# Tuning a minibinder against an Asp23/Gls24 family protein

The surface covered by the binder had two parts: an exposed strand, whose backbone could pair with a strand of the binder, and neighboring helices bearing hydrophobic side chains and arginines. It belonged to an Asp23/Gls24 family envelope stress response protein from Actinomycetota, possibly a single domain of it.

Target sequence: MSDQLVITEPEGTVCVPAATLARIVVRAAERADGARVRRPRRGVDVEVAGGSATVTLRLAARYGTVLPQLAEEVQGHVASALEQMCGVEVRSVDLAIEELV

The starting 66-residue minibinder: MSIVEKYLKNGYAVPFKSEKEMEEVLKKLGISPEDFITYEDKDGTILLILLEEELYEKVKKEKESQ

The two are predicted to dock like this:
């Protein structure tokens, strides 16, 4: 269970591996101009419980970026991607901007 | 729209008769868990849904070679 998200529907079961969830989140976050998820993979953590997801992201932001606006964009993109592709409600997207580049 | 339909719209599905058959193909081709999702219906049919067209073509070719 910790290795994948399991989505049960009347017709069958969808399994999304944890690595796939992380990929979805990273791609969504990096759609925000000026945001990079920190590498290696410790820059993203997705916890799913009871149909809700909590996302933790460690970001590098481009120097000169308006950080509150960047954070809102990242949070929005990540929440939208998880809801649309995985059907989970996003409880929170917790960001840490750890580097300016 | 169901979750499966969303993935089929954005991905490429290959059916398998069993999870063991699917895992053998994935291991042989070296396909990473980050590149797919699986769906199992009530009848036991397993759909491997690949997120890249190139990977889908490789899996289709490998399955056809059996």
């Amino acid at each position: 269970m910790s290795d994948q998200l399991v989505i049960t529907e009347p017709e069958g079961t969808v399994c999304v591996p944890a690595a796939t969830l992380a990929r979805i989140v990273v791609r969504a976050a990096e759609r925000a101009d000026g945001a990079r998820v920190r590498r290696p993979r410790r820059g993203v953590d997705v916890e799913v419980a009871g149909g809700s997801a909590t996302v933790t992201l460690r970001l590098a932001a481009r120097y000169g970026t308006v950080l509150p606006q960047l954070a809102e964009e990242v949070q929005g993109h990540v929440a939208s991607a998880l809801e649309q592709m995985c059907g989970v409600e996003v409880r929170s997207v917790d960001l840490a901007i750890e580097e300016l580049v | 729209m169901s979750i499966v339909e969303k993935y089929l719209k954005n991905g490429y599905a290959v059916p398998f008769k069993s999870e063991k058959e699917m895992e053998e193909v994935l291991k042989k081709l070296g396909i990473s868990p980050e590149d797919f999702i699986t769906y199992e219906d009530k009848d036991g049919t397993i759909l491997l849904i690949l997120l890249e067209e190139e990977l889908y073509e490789k899996v289709k070719k490998e399955k056809e070679s059996q």

All structures were computer models, and the effects on binding were predicted from them, not measured. Each round altered the template, meaning the best design so far, and was compared with it.

## Round 1: Pro33 to Asn and Tyr39 to Gln

Judged against the template, Pro33 to Asn with Tyr39 to Gln conferred diminished predicted binding. The binder's loop residue Pro33 had made a backbone hydrogen bond to target Thr20. Tyr39, on the binder's pairing strand, had covered target Gly12, Thr13 and Val14 and bonded to the Glu11 backbone. The variant could not be placed reliably, and neither substitution could be blamed alone.

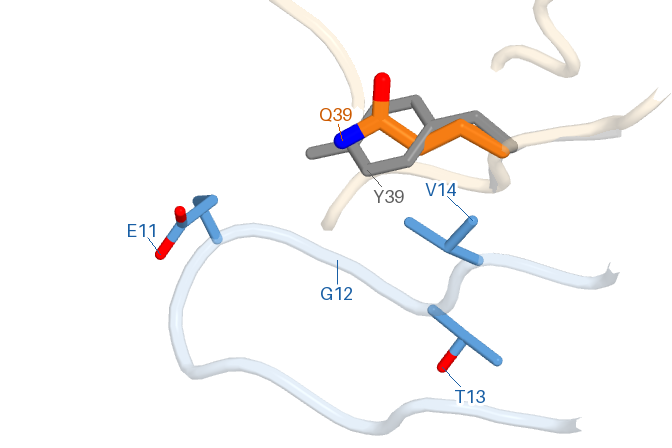
Tyr39 to Gln beside target Glu11 to Val14, with the old side chain gray, the new one orange and target residues blue. Here and below, any dashes link polar atoms that lie close in one sampled model; the discussion ignores those that don't recur across predictions.

## Round 2: Phe36 to Tyr

The Phe36 to Tyr variant was predicted to be neither stronger nor weaker than the template. This strand position kept its backbone hydrogen bond to target Thr20 but no longer packed against target Pro17, suggesting that this contact was dispensable.

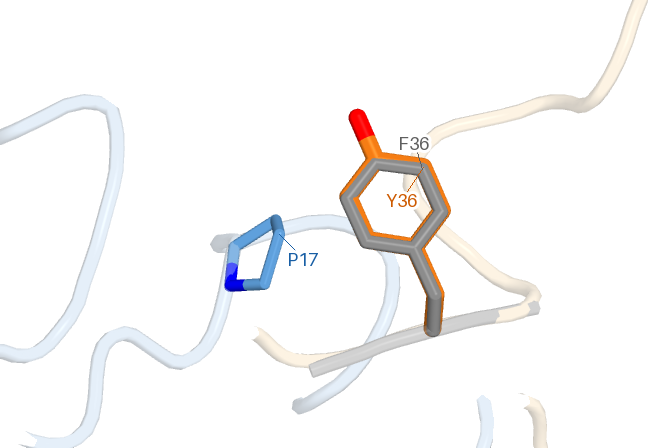
Phe36 to Tyr beside target Pro17.

## Round 3: Phe36 to Ile

The Phe36 to Ile variant was expected to bind less tightly than the template. Its model was too uncertain to show what became of the contacts with target Pro17 and Thr20. Since tyrosine had been tolerated, a flat ring probably suited this position better than a branched aliphatic group.

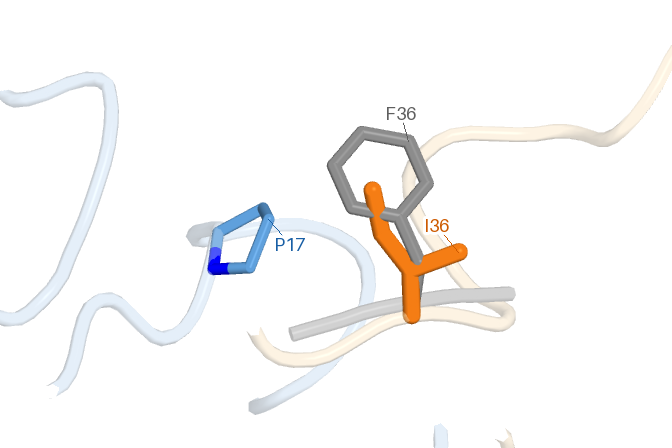
Phe36 to Ile beside target Pro17.

## Round 4: Asp35 to Ile and Tyr39 to Ser

Together, Asp35 to Ile and Tyr39 to Ser reduced predicted affinity, and no dependable binding arrangement emerged. Isoleucine could not replace the salt bridge from the binder's loop residue Asp35 to target Arg23, and serine offered little surface to lay over target Gly12 to Val14. Either loss might have mattered.

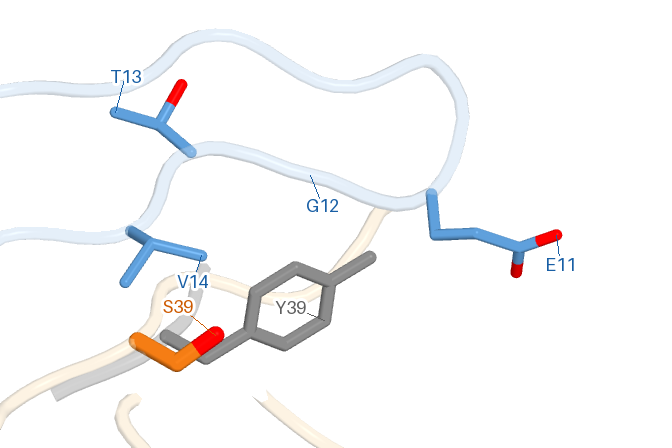
Tyr39 to Ser beside target Glu11 to Val14.

## Round 5: Tyr39 to Phe

Tyr39 to Phe was neutral for modelled binding. The ring packed along target Glu11 to Val14, although its hydrogen bond to Glu11 disappeared, as did the backbone bond from binder Lys42 to that residue. The ring therefore seemed more useful than the hydroxyl, consistent with the two weaker variants that had lacked it.

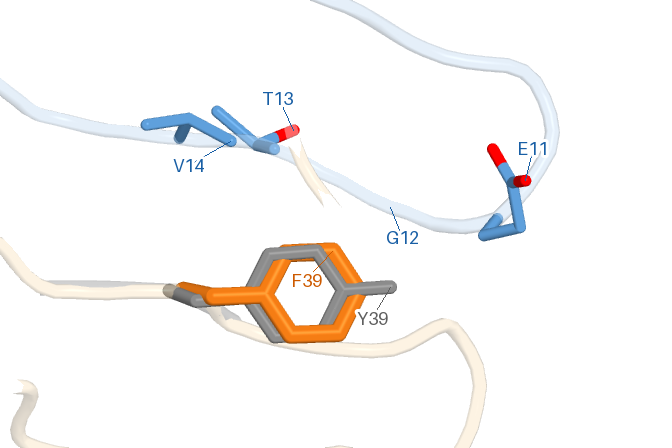
Tyr39 to Phe beside target Glu11 to Val14.

## Round 6: Ile37 to Thr

Introducing Ile37 to Thr lowered predicted affinity and left the binder's placement uncertain. From the pairing strand, isoleucine had packed against target Val16 and Thr20. Threonine is similarly branched but smaller and polar, so it probably filled this largely hydrophobic site poorly.

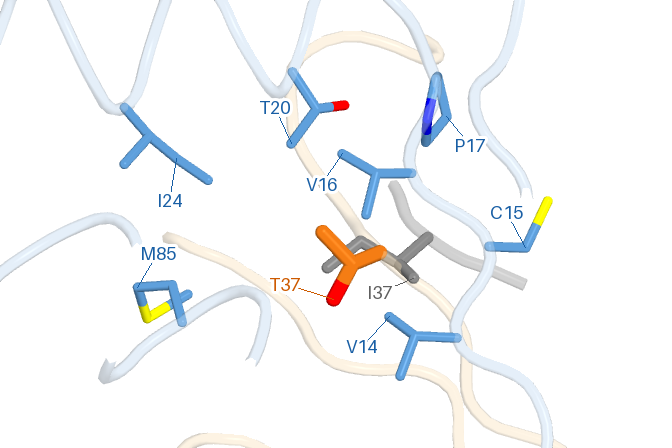
Ile37 to Thr among target residues including Val16, Thr20, Ile24 and Met85.

## Round 7: Ile3 to Met

Judged against the template, Ile3 to Met conferred greatly improved predicted binding, and it was carried forward. In the binder's first helix, isoleucine had packed on target Ile7, Glu9 and Val14, whereas methionine only grazed Glu9, Val14 and Gly87.

Those local contacts did not explain the gain. Elsewhere, binder Ile37 reached target Met85 and binder Leu51 settled on target Thr20 and Arg23, while binder Glu34 lost a backbone bond to Arg23. Replacing isoleucine may have let the whole binder seat differently.

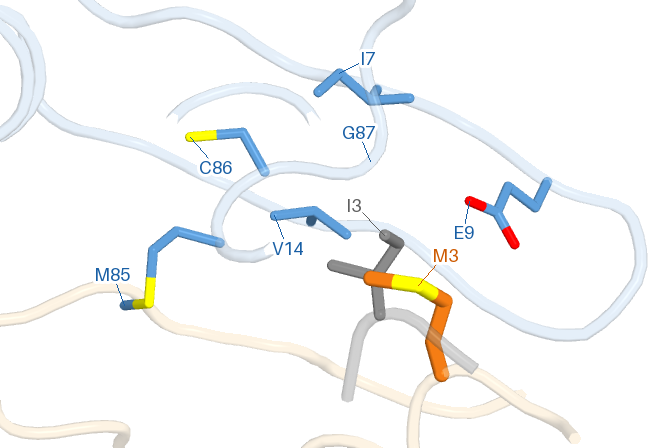
Ile3 to Met near target Ile7, Glu9, Val14 and Met85 to Gly87.

## Round 8: Tyr7 to Leu

Built from the new template, the Tyr7 to Leu variant was the weaker binder in the predictions. Leucine packed on target Val14 but could not make tyrosine's hydrogen bond to the target Met85 backbone. The recently gained packing by binder Ile37 and Leu51 also vanished, suggesting that this first-helix tyrosine helped hold the binder in position.

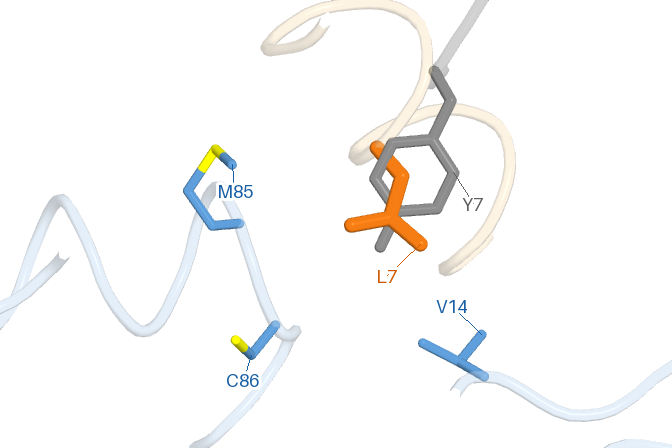
Tyr7 to Leu beside target Val14, Met85 and Cys86.

## Round 9: Glu52 to Asp

The Glu52 to Asp variant was expected to bind about as tightly as the template. This loop glutamate had formed salt bridges with target Arg23 and Arg27, while the shorter aspartate only brushed Arg27. Binder Glu34 picked up a salt bridge to Arg23, which may have compensated.

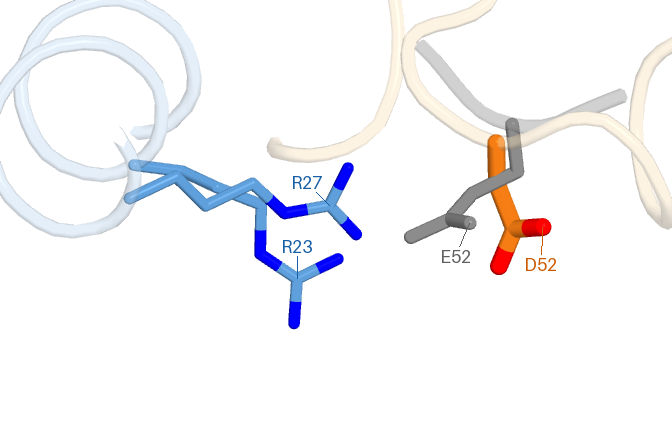
Glu52 to Asp beside target Arg23 and Arg27.

## Round 10: Glu19 to Lys and Asp35 to Asn

The paired substitutions Glu19 to Lys and Asp35 to Asn enhanced predicted affinity, and both entered the template. Position 19, in the binder's second helix, had no lasting target contact before or after. Asn35 replaced the salt bridge to target Arg23 with a hydrogen bond, and binder Pro33 gained packing on target Pro17. A charge at position 35 appeared unnecessary, but the gain could not be assigned to either substitution.

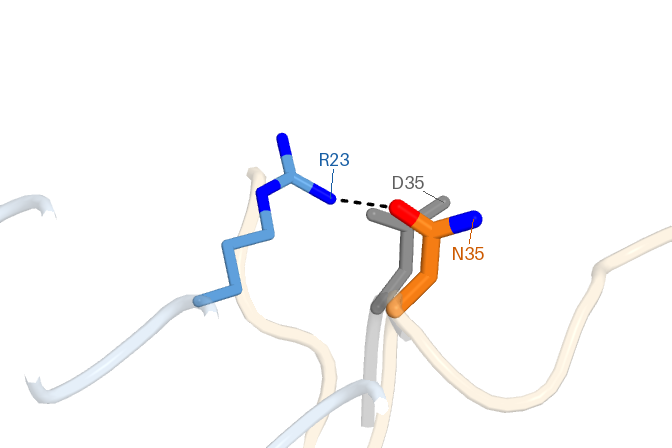
Asp35 to Asn beside target Arg23.

## Round 11: Asn35 to Tyr

Asn35 to Tyr was computed to be neutral for binding. Tyrosine kept a hydrogen bond to target Arg23 and also packed against it. Binder Glu34 gained a salt bridge to that arginine, but binder Glu52 lost both of its own, so gains and losses may have cancelled.

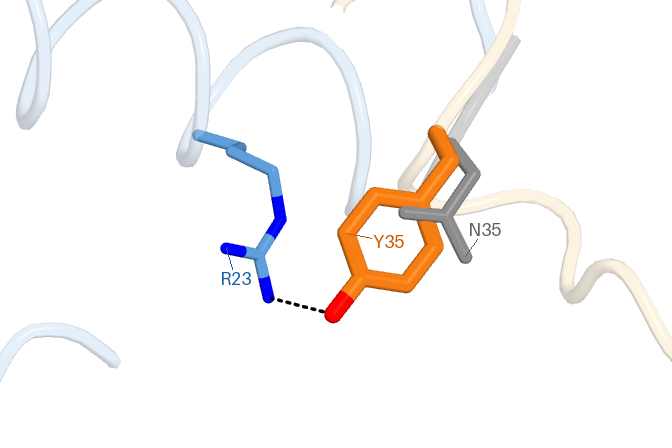
Asn35 to Tyr beside target Arg23.

## Round 12: Pro33 to Asp

Introducing Pro33 to Asp raised predicted affinity, and this variant became the template. Aspartate preserved the packing on target Pro17 and the existing bond to target Thr20, and added a backbone-to-backbone hydrogen bond with Thr20. Unlike proline, it has a backbone NH and allows a wider range of conformations, which plausibly improved the loop's fit. Asparagine shares these features but had been tried only alongside the loss of Tyr39.

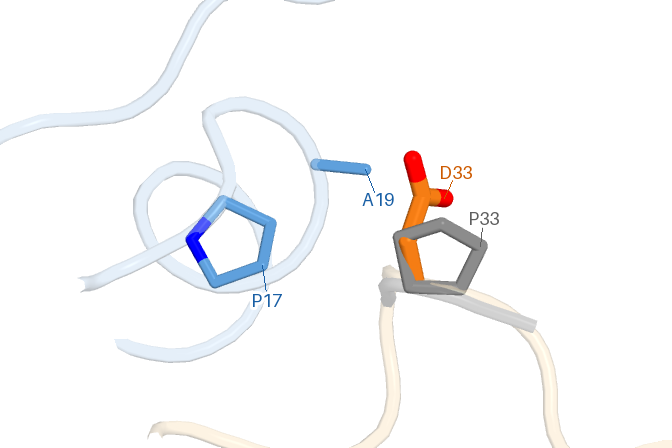
Pro33 to Asp beside target Pro17 and Ala19.

## Round 13: Ser2 to Lys and Leu51 to Glu

Judged against the template, Ser2 to Lys with Leu51 to Glu conferred sharply diminished predicted binding. Near the binder's N-terminus, lysine packed on target Glu11, which serine had hardly reached. The loop residue Leu51 had packed on target Thr20, Arg23 and Ile24, with a backbone bond to Arg27. Glutamate traded these for salt bridges to both arginines, and binder Asp33 lost its contacts with target Pro17 and Thr20. Lost hydrophobic packing was a likely cause, though neither substitution was tested alone.

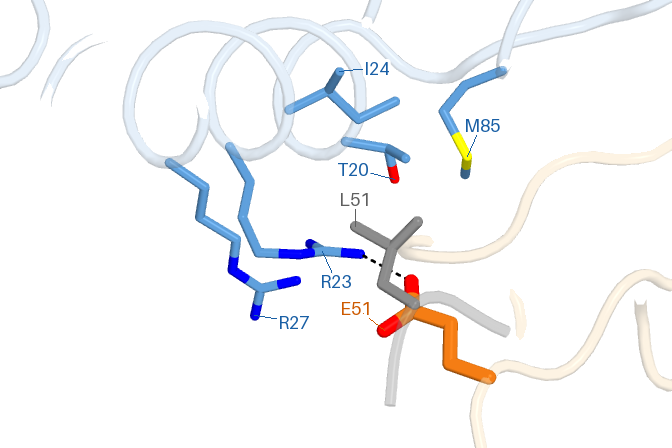
Leu51 to Glu among target Thr20, Arg23, Ile24, Arg27 and Met85.

## Round 14: Phe36 to Met

The Phe36 to Met variant came out as the weaker binder in the models. Its backbone bond to target Thr20 survived, but binder Asp33 lost its backbone-to-backbone bond there, and binder Glu52 lost its salt bridge to target Arg27. Taken with the tyrosine and isoleucine results, this suggested that an aromatic ring supported the binder's local shape.

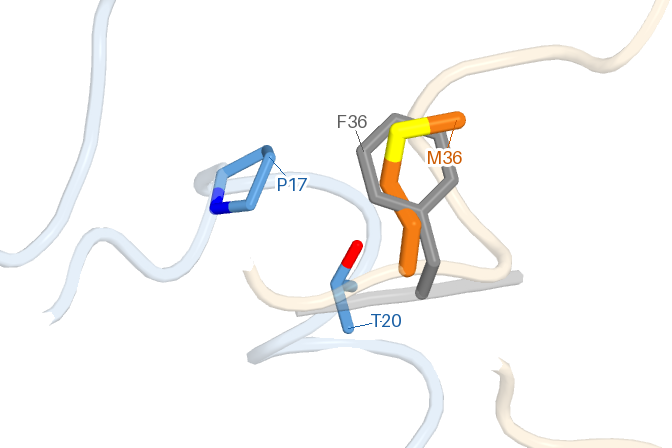
Phe36 to Met beside target Pro17 and Thr20.

## Round 15: Met3 to Thr

The Met3 to Thr variant was predicted to bind about as tightly as the template. Methionine had by now formed a backbone hydrogen bond to target Glu11, and threonine kept it and added a side-chain bond. The earlier gain thus seemed to owe more to removing isoleucine than to any special property of methionine.

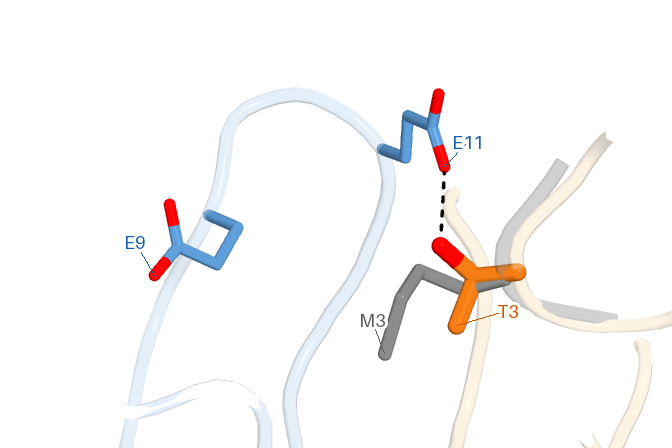
Met3 to Thr beside target Glu9 and Glu11.

## Round 16: Lys42 to Arg

The Lys42 to Arg substitution was neutral with respect to predicted affinity. This loop position retained its backbone pairing with target Glu11, which either side chain could support. Added packing on target Pro10 and Glu11 brought no evident benefit.

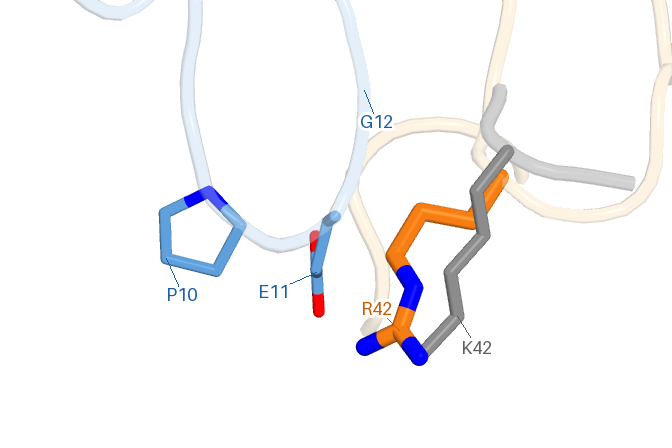
Lys42 to Arg beside target Pro10, Glu11 and Gly12.

## Round 17: Lys60 to Leu

Lys60 to Leu was neutral for computed binding. Neither side chain, in the binder's third helix, made sustained contact with the target, which probably explained why removing the charge mattered so little.

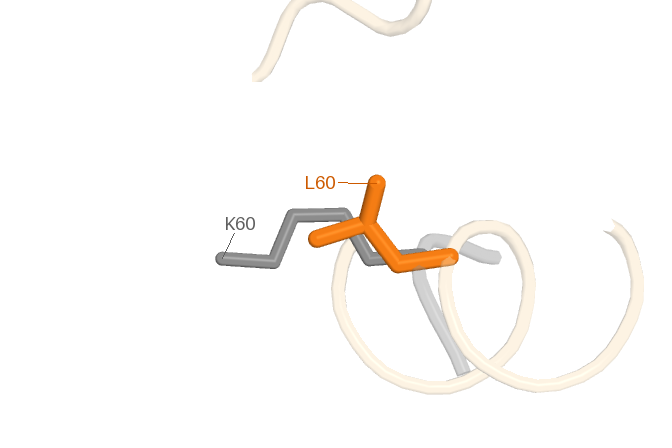
Lys60 to Leu, with no target residue close enough to draw.

## Round 18: Lys6 to Arg

Introducing Lys6 to Arg left predicted affinity essentially unchanged. In the template, this first-helix lysine had no persistent target contact. Arginine reached the backbone of target Gln84, but that hydrogen bond may have gained little over one with water.

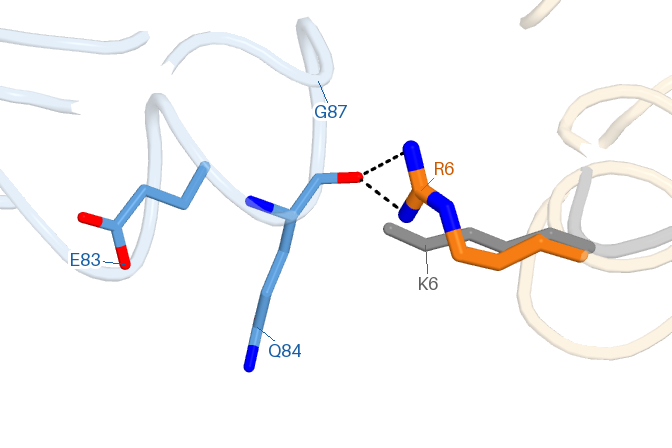
Lys6 to Arg beside target Glu83, Gln84 and Gly87.

## The resulting design

The best design was the round 12 template, carrying Ile3 to Met, Glu19 to Lys, Pro33 to Asp and Asp35 to Asn. It had a confidently modelled interface and was predicted to bind far better than the starting design.

Final sequence: MSMVEKYLKNGYAVPFKSKKEMEEVLKKLGISDENFITYEDKDGTILLILLEEELYEKVKKEKESQ

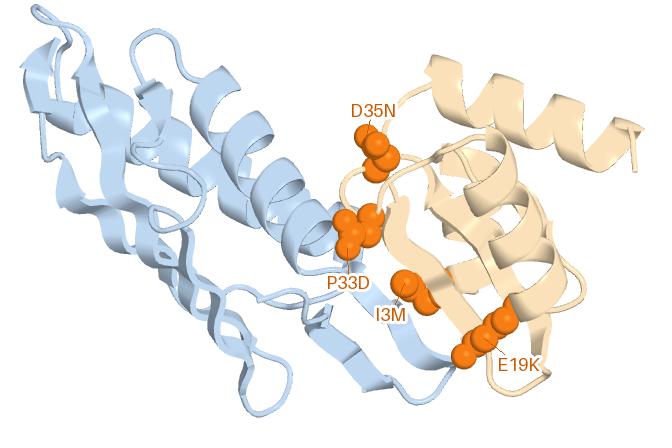
The final complex, with the target pale blue, the binder pale orange and the side chains that differ from the start as orange spheres.

## What this target wants from a binder

The predictions favored a binder that paired its backbone with the target's exposed strand, with binder Thr38, Glu40 and Lys42 bonding to target Cys15, Thr13 and Glu11. Alongside this pairing, they favored aromatic rings at binder positions 36 and 39, and a tyrosine at 7 to reach the target Met85 backbone. Hydrophobic side chains appeared to suit position 37, against target Val16, Ile24 and Met85, and position 51, against target Thr20, Arg23 and Ile24.

Methionine or threonine was preferred to isoleucine at binder position 3, and aspartate to proline at 33. Near target Arg23 and Arg27, asparagine or tyrosine served at binder position 35 and either acid at 52.

The changes to avoid were losing the rings at binder positions 7, 36 and probably 39, and placing polar groups at 37 and probably 51. Extra contacts at the rim did little for predicted binding when the central packing and backbone hydrogen bonds were already in place.